The binder covers an exposed strand of Golgi-associated plant pathogenesis-related protein 1, together with the neighbouring loops and the side of a helix. This surface offers free backbone groups, hydrophobic patches and scattered charges to a minibinder of 69 residues. All structures and effects described here are computed, and none has been confirmed by experiment.

Target sequence: MGKSASKQFAEEVLKVHNDYRKKHGVPPLKLCKKLNRGAQQYAEELATTRVLKHSSESANGKCGENLAWASYDQSGKDVADRWYSEIKNYSFQNPGFSSRTGHFTAMVWKNTKKMGVGKASASDGSTFVVARYDPAGNVVNPGYYEENVLPPRK

Starting binder: MVRGVFVFADGSSVDLVAESEEKIEKMLRKVFNAEVKKDKDGNFIIEDDGGDEPIVYLDKNAEFPFKNQ

This is the structural model for those sequences.
Amino acid sequence: MGKSASKQFAEEVLKVHNDYRKKHGVPPLKLCKKLNRGAQQYAEELATTRVLKHSSESANGKCGENLAWASYDQSGKDVADRWYSEIKNYSFQNPGFSSRTGHFTAMVWKNTKKMGVGKASASDGSTFVVARYDPAGNVVNPGYYEENVLPPRK
Amino acid sequence: MVRGVFVFADGSSVDLVAESEEKIEKMLRKVFNAEVKKDKDGNFIIEDDGGDEPIVYLDKNAEFPFKNQ
Repeated sequence: MGKSASKQFAEEVLKVHNDYRKKHGVPPLKLCKKLNRGAQQYAEELATTRVLKHSSESANGKCGENLAWASYDQSGKDVADRWYSEIKNYSFQNPGFSSRTGHFTAMVWKNTKKMGVGKASASDGSTFVVARYDPAGNVVNPGYYEENVLPPRK
Repeated sequence: MVRGVFVFADGSSVDLVAESEEKIEKMLRKVFNAEVKKDKDGNFIIEDDGGDEPIVYLDKNAEFPFKNQ
């Protein structure tokens, strides 16, 4: 298939990521076919099983992962904007991990180079979106947040 | 719309959005097959059988960038 709806969705999510990354002065991400396939497969698994859970790949540190559920079909811009909106909870004066900022910090993680995106619908019309990042962000070791989560430029 | 952030015991999270708090609650009850209660701040607490109690932080005053006309 040429450009499918899933590829167009991934490109929309990528564009919004890279617009935000530019605001933070970090290099753009590139889509990775392997990450797209994995993200799509996991989104389909979530939609079939109706489970809210991060994948074993993410739990094992093989990739970073952002997840979203909506009761409706969500656009790539909407999901990326919601993930990014966690910036309102982030303190650049006290950088570090917080469960209320993890989607934002993953999106703008300086050292992440590649991403993949998938979306799947459940039978009730709800949707799951999975984004994956390589190298994984949100590394909690000292110094990593300071180096990788830069404040936005004016 | 109502936004929530589901937080796992390890600190990782999932973004949630629905037309109402009730839709989020129904999804959580179905997904976890468990009781869903509110804490004093209005967040959902899921009483799962694994000993961890995931929390959903609800943002009742969320401003969505695309609702501004």

Each candidate is compared with the template, the best design up to that point. Swaps always concern the binder, and target residues are identified as such.

The first candidate combines Val5 to Ile, Leu16 to Val, Lys30 to Glu and Gly50 to Asp. On the target, Val5 grazes Glu86 and Ser99, Leu16 rests against Leu52 and Trp69, and Lys30 lies near the like-charged Arg50, while Gly50 has no steady partner. Predicted affinity is far higher, and this becomes the template. Glu30 forms a salt bridge with target Arg50, despite nearing target Asp124, and Val16 keeps only target Trp69. Relief of repulsion may contribute, but no swap is isolated.

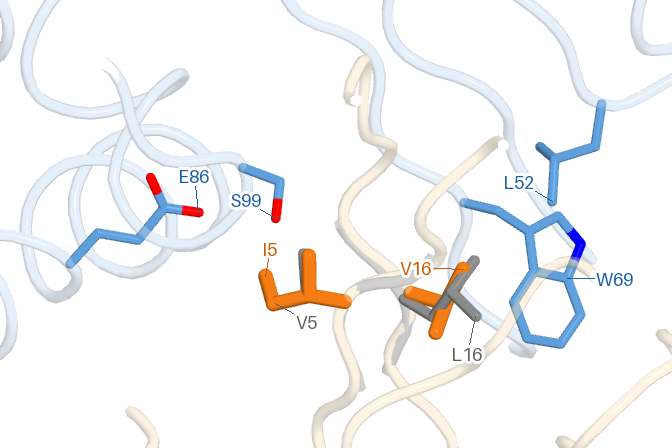
Leu16 to Val and Val5 to Ile beside target Leu52, Trp69, Glu86 and Ser99, with old side chains gray, new ones orange and target residues blue. Each close-up shows one of several predicted models, with close polar atoms joined by dashes; some don't hold up in repeat predictions, and the text doesn't count them.

Gly11 to Ile and Asp59 to Gln alter a glycine that skims target Phe97 and Ser99 and an aspartate paired with target Lys88. The candidate is predicted to bind much worse. Ile11 meets target Phe97, but neutral Gln59 loses the salt bridge. That loss, or reduced backbone freedom at position 11, could be responsible.

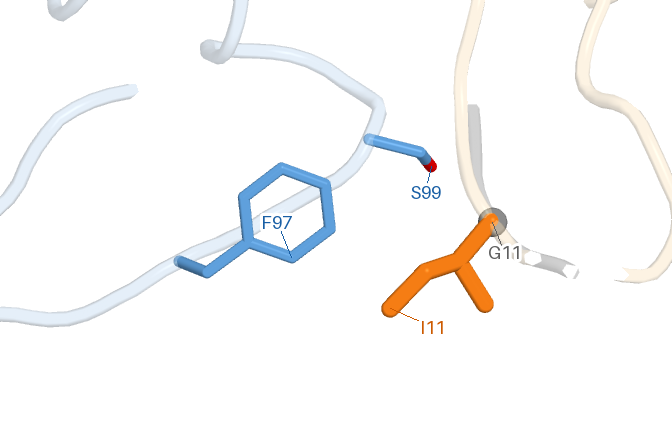
Gly11 to Ile near target Phe97 and Ser99.

The next candidate carries Gly4 to Ala, Val16 to Ile, Glu30 to Lys and Val31 to Ile. Gly4 has no steady contact, Val16 touches target Trp69, Glu30 pairs with target Arg50, and Val31 brushes target Arg50 and Leu52. A far weaker binder is expected. Ile31 sits more closely against both partners, but Lys30 restores the repulsion, and binder Ala18 and Met27 lose hydrophobic contacts. Charge is a plausible cause among several.

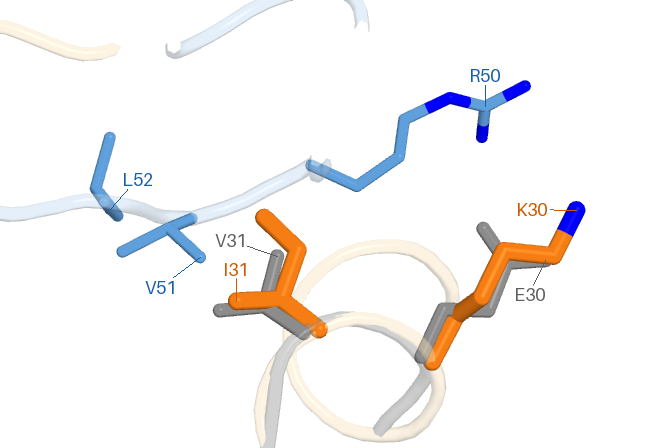
Val31 to Ile and Glu30 to Lys beside target Arg50, Val51 and Leu52.

Ile45 to Val shortens a strand residue with no steady target contact. The swap is predicted to be advantageous and enters the template. Val45 also stays clear, yet binder Glu19 gains a backbone hydrogen bond to target Ser71, and binder Phe66 settles against target Asp81 and Arg82. A small adjustment of the fold may explain this. The Glu30 salt bridge disappears, so it seems dispensable.

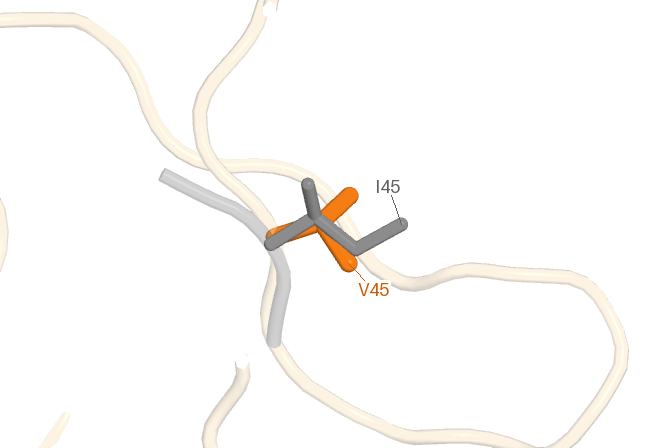
Ile45 to Val, with no target residue close enough to be drawn.

Asp15 to Tyr changes a residue whose backbone hydrogen-bonds to target Leu67 and Trp69, and which lies against target Ala68, Arg82 and Trp83, forming a salt bridge with the arginine. Predicted affinity falls steeply. The binder cannot be placed reliably, perhaps because a large neutral ring suits neither the space nor the charge.

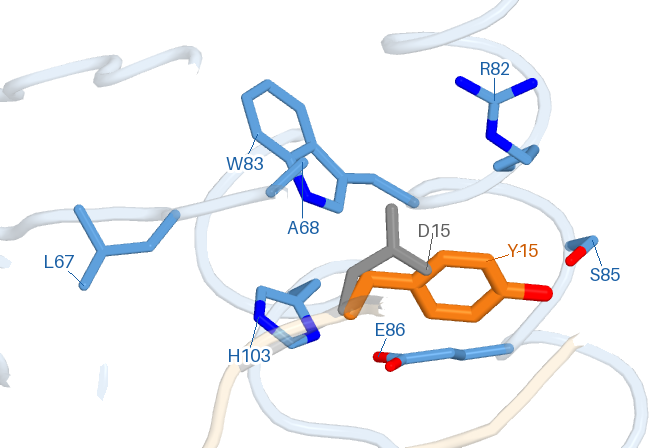
Asp15 to Tyr among target Leu67, Ala68, Arg82 and Trp83.

Asn61 to Asp affects a loop residue without a steady partner. Predicted binding is essentially unchanged, and the template stays. Asp61 makes no lasting contact either, and the return of the Glu30 salt bridge brings no evident gain.

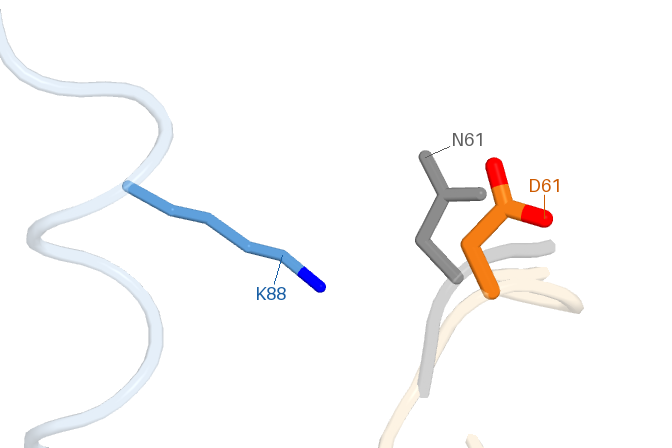
Asn61 to Asp near target Lys88.

Val17 to Ala trims a residue that bonds through its backbone to target Trp69 and Ser71 and touches target Ala70, Tyr72 and Arg82. The swap is predicted to be tolerated, though it is not adopted. Only the contact with target Ala70 goes, suggesting that the backbone does much of the work here.

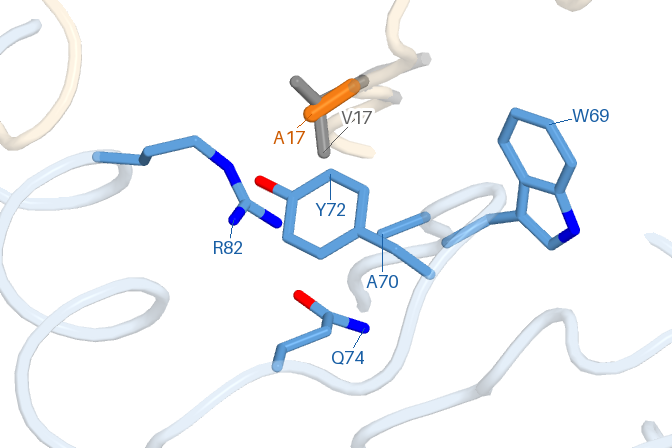
Val17 to Ala beside target Trp69, Ala70, Tyr72 and Arg82.

With Phe8 to Trp, a ring lying against target Lys53 grows larger. This candidate is predicted to bind far worse. Trp8 contacts target Leu52 instead, and binder Glu19 loses its bond to target Ser71, so the indole may disturb the seating of the binder.

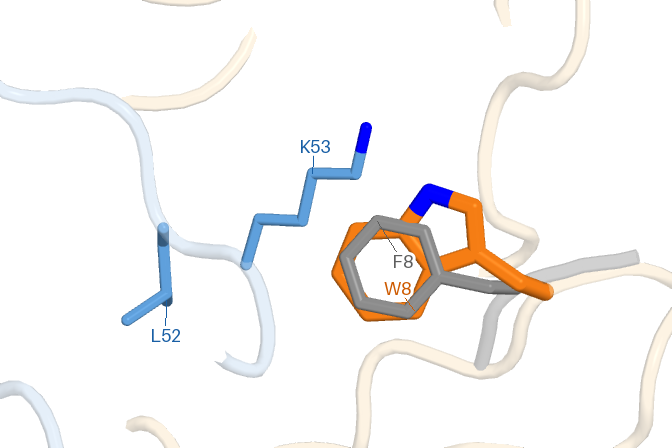
Phe8 to Trp beside target Leu52 and Lys53.

Val14 to Tyr and Val16 to Leu enlarge residues resting on the target's Leu52 and Leu67, and on its Trp69, respectively. Predicted affinity is much lower. The binder docks differently, with Tyr14 near target Phe97, Gly102, Asn138 and Val140, and Leu16 against Val140. Since the starting design accommodates Leu16, crowding by tyrosine is the likelier cause.

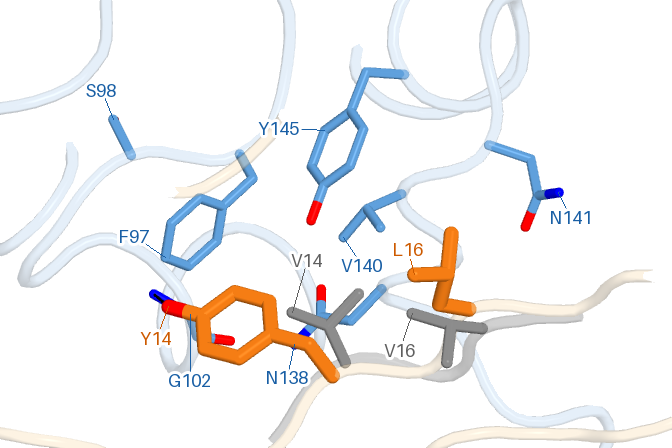
Val14 to Tyr and Val16 to Leu, with the old binder laid onto the new pose, near target Phe97, Gly102, Asn138 and Val140.

Ser12 to Glu accompanies Ala18 to Ser, where the serine grazes target His54 and the alanine touches target Trp69. The pair is predicted to bind about as well as the template, which is retained. Glu12 leans on target His54, and Ser18 hydrogen-bonds to target Ser71 while binder Glu19 loses its bond there. Gains and losses may cancel.

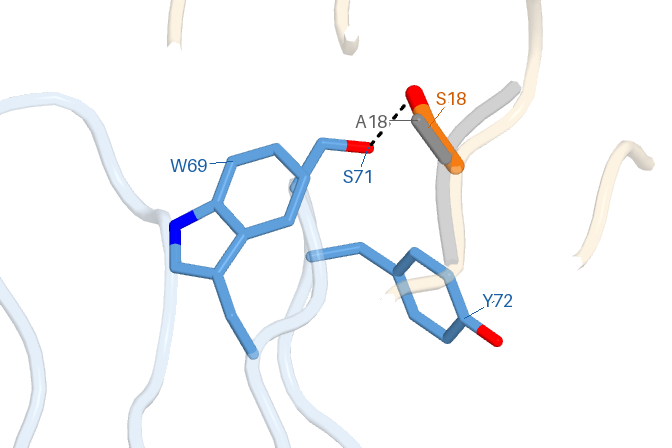
Ala18 to Ser beside target Trp69, Ser71 and Tyr72.

Another candidate joins Arg3 to Gln, Val7 to Ala, Ala18 to Glu and Asn61 to Tyr. The first three positions contact target Arg82, Ser99 and Trp69 respectively, while Asn61 has no steady partner. The combination is predicted to be severely damaging. No dependable arrangement emerges, and the loss cannot be assigned to one swap.

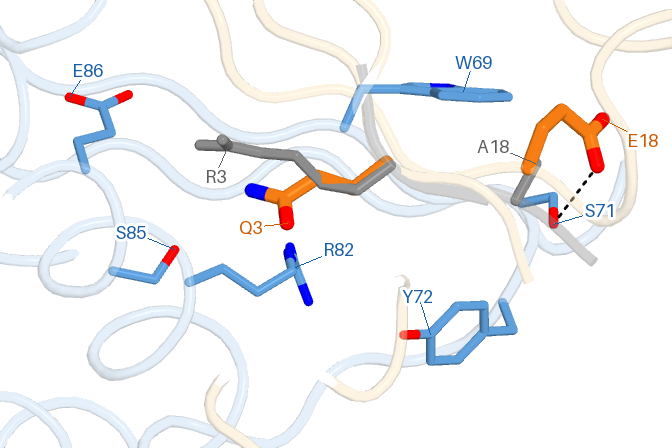
Arg3 to Gln and Ala18 to Glu near target Trp69, Ser71, Arg82 and Glu86.

Asp15 to Val places a compact hydrophobic group at the strand position paired with target Arg82. A much weaker binder is expected, and its placement is uncertain. Valine, like tyrosine, lacks the carboxylate, which suggests that charge matters beyond size alone.

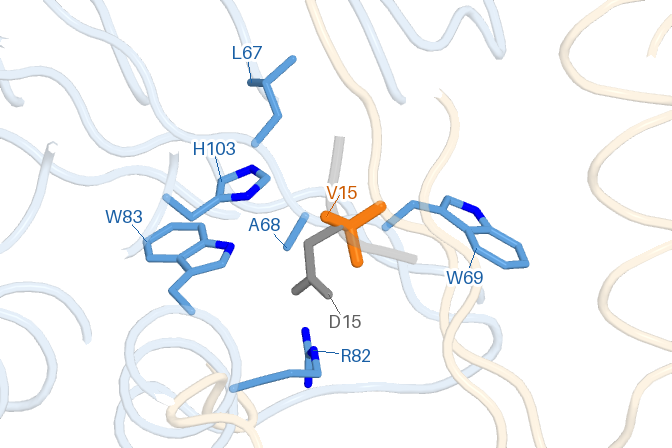
Asp15 to Val, laid onto the earlier design's pose, among target Leu67, Trp69, Arg82 and Trp83.

Arg3 to Tyr and Ser12 to Tyr introduce rings where the binder touches target Arg82 and brushes target His54. Predicted affinity drops sharply. With no trustworthy complex to inspect, either the lost arginine or the added bulk could be the cause.

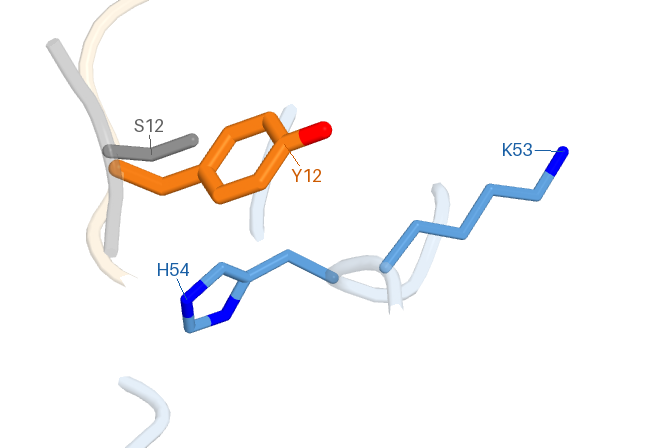
Ser12 to Tyr, laid onto the earlier design's pose, beside target Lys53 and His54.

Ala18 to Asp, Met27 to Ile, Tyr57 to Arg and Phe66 to Tyr arrive together. On the target, Ala18 meets Trp69, Met27 meets Leu52 and Trp69, Tyr57 meets Arg100, and Phe66 meets Asp81, Arg82 and Ser85. The candidate is predicted to bind far worse, and its docking is unresolved. An acid beside target Trp69 and an arginine facing target Arg100 are both conceivable liabilities.

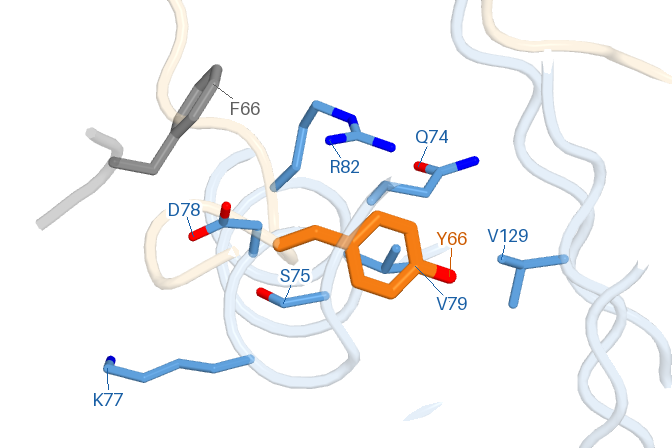
Phe66 to Tyr, laid onto the earlier design's pose, near target Lys77, Asp78 and Arg82.

Tyr57 to Asp, with Asn61 to Asp, replaces the ring against target Arg100 and the unengaged loop asparagine. Predicted affinity is lower. Asp57 forms a salt bridge with that arginine, and Asp61 grazes target Lys88. Because Asp61 alone has little effect, the loss probably stems from position 57, where a broad ring may suit arginine better than an exposed charge pair does.

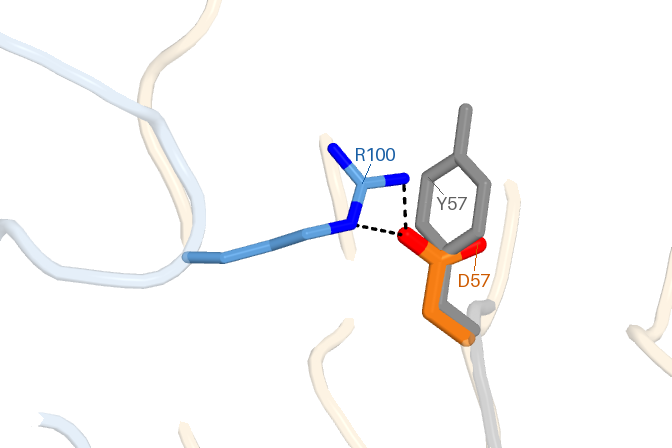
Tyr57 to Asp beside target Arg100.

Pro54 to Leu is also paired with Asn61 to Asp, and neither original residue contacts the target steadily. This candidate is expected to be a stronger binder and becomes the template. Leu54 stays off the interface, and Asp61 only skims target Lys88, so contacts do not explain the gain. Given the indifference to Asp61 alone, leucine may help by regularizing its strand.

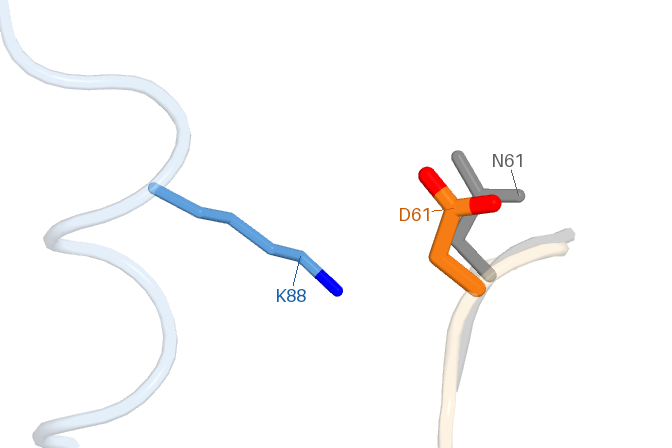
Asn61 to Asp near target Lys88.

Asp15 to Pro again alters the residue bonded to target Leu67, Trp69 and Arg82. The swap is predicted to be highly damaging, leaving no credible placement. Proline lacks both the charge and the backbone amide hydrogen, so it probably disrupts strand pairing as well as the salt bridge.

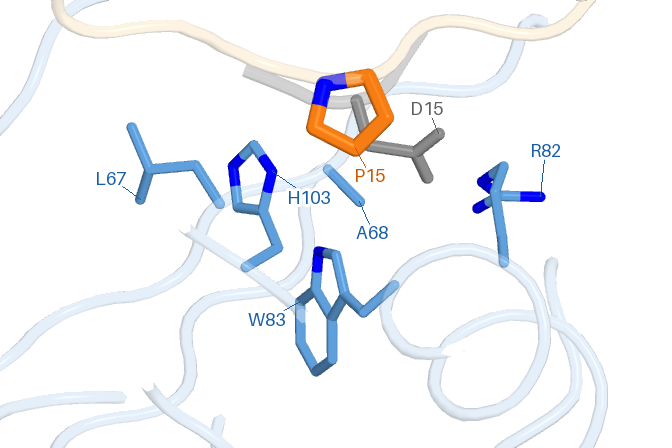
Asp15 to Pro among target Leu67, Ala68, Arg82 and Trp83.

Phe6 to Trp and Val17 to Tyr enlarge the residue on target Leu52 and the one beside target Ala70, Tyr72 and Arg82. Predicted binding is far worse. The complex is poorly defined, and either ring could be too large to let the strands meet.

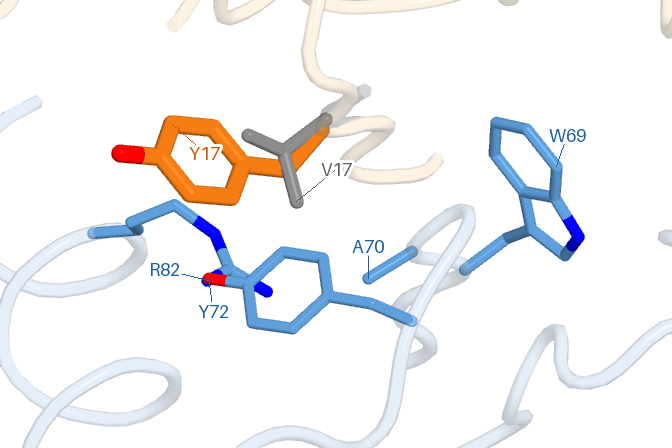
Val17 to Tyr beside target Trp69, Ala70, Tyr72 and Arg82.

Arg3 to Asn shortens a side chain that, in this template, hydrogen-bonds to the target's Arg82 backbone and Ser85 and forms a salt bridge with its Glu86. A weaker binder is expected. Asn3 merely grazes target Arg82, and binder Glu19, Lys23 and Phe66 lose contacts too. Arginine's reach and charge appear useful, consistent with the candidates carrying glutamine or tyrosine here.

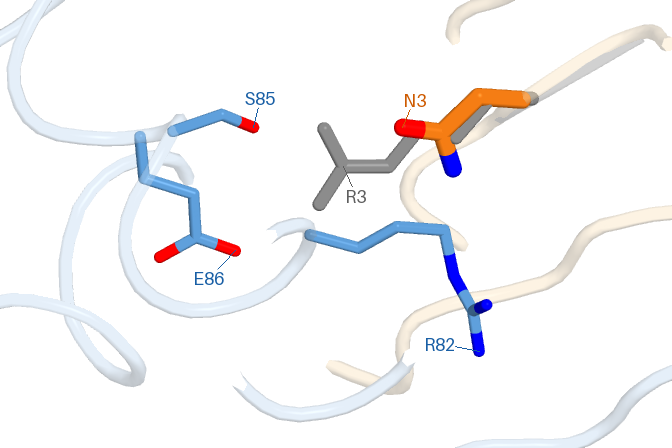
Arg3 to Asn beside target Arg82, Ser85 and Glu86.

The best design overall carries Ile5, Val16, Glu30, Val45, Asp50, Leu54 and Asp61. It is predicted to bind far better than the start, with a confidently modelled interface.

Final binder: MVRGIFVFADGSSVDVVAESEEKIEKMLREVFNAEVKKDKDGNFVIEDDDGDELIVYLDKDAEFPFKNQ

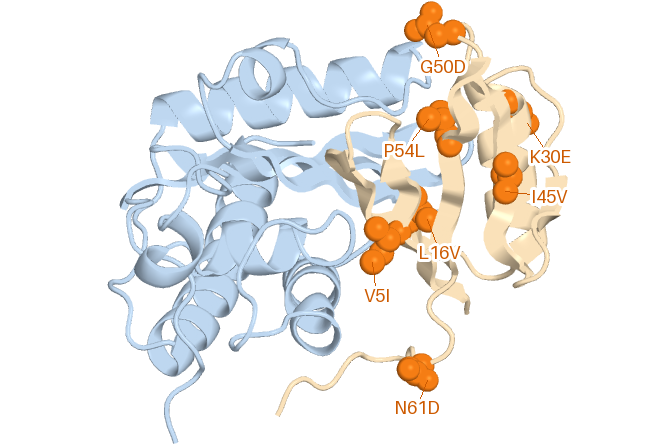
The whole final complex, with the target pale blue, the binder pale orange and side chains that differ from the start as orange spheres.

The predictions favor a binder strand that pairs with target Leu67, Trp69 and Ser71 through positions 15 and 17. Asp15, facing target Arg82, has the clearest side-chain requirement, since tyrosine, valine and proline all fare badly. Around it, the preferred binder has a long, positive Arg3 reaching target Ser85 and Glu86, an aromatic Tyr57 against target Arg100, and Phe8 beside target Leu52 to His54. Compact residues suit positions 14 and 16 to 18. Evidence from combined swaps more tentatively supports keeping Asp59 by target Lys88 and avoiding lysine at position 30, near target Arg50. Added aromatic bulk along the contacting strands is disfavored, and a new salt bridge does not guarantee higher predicted affinity, whereas changes away from the interface, such as Val45, can raise it.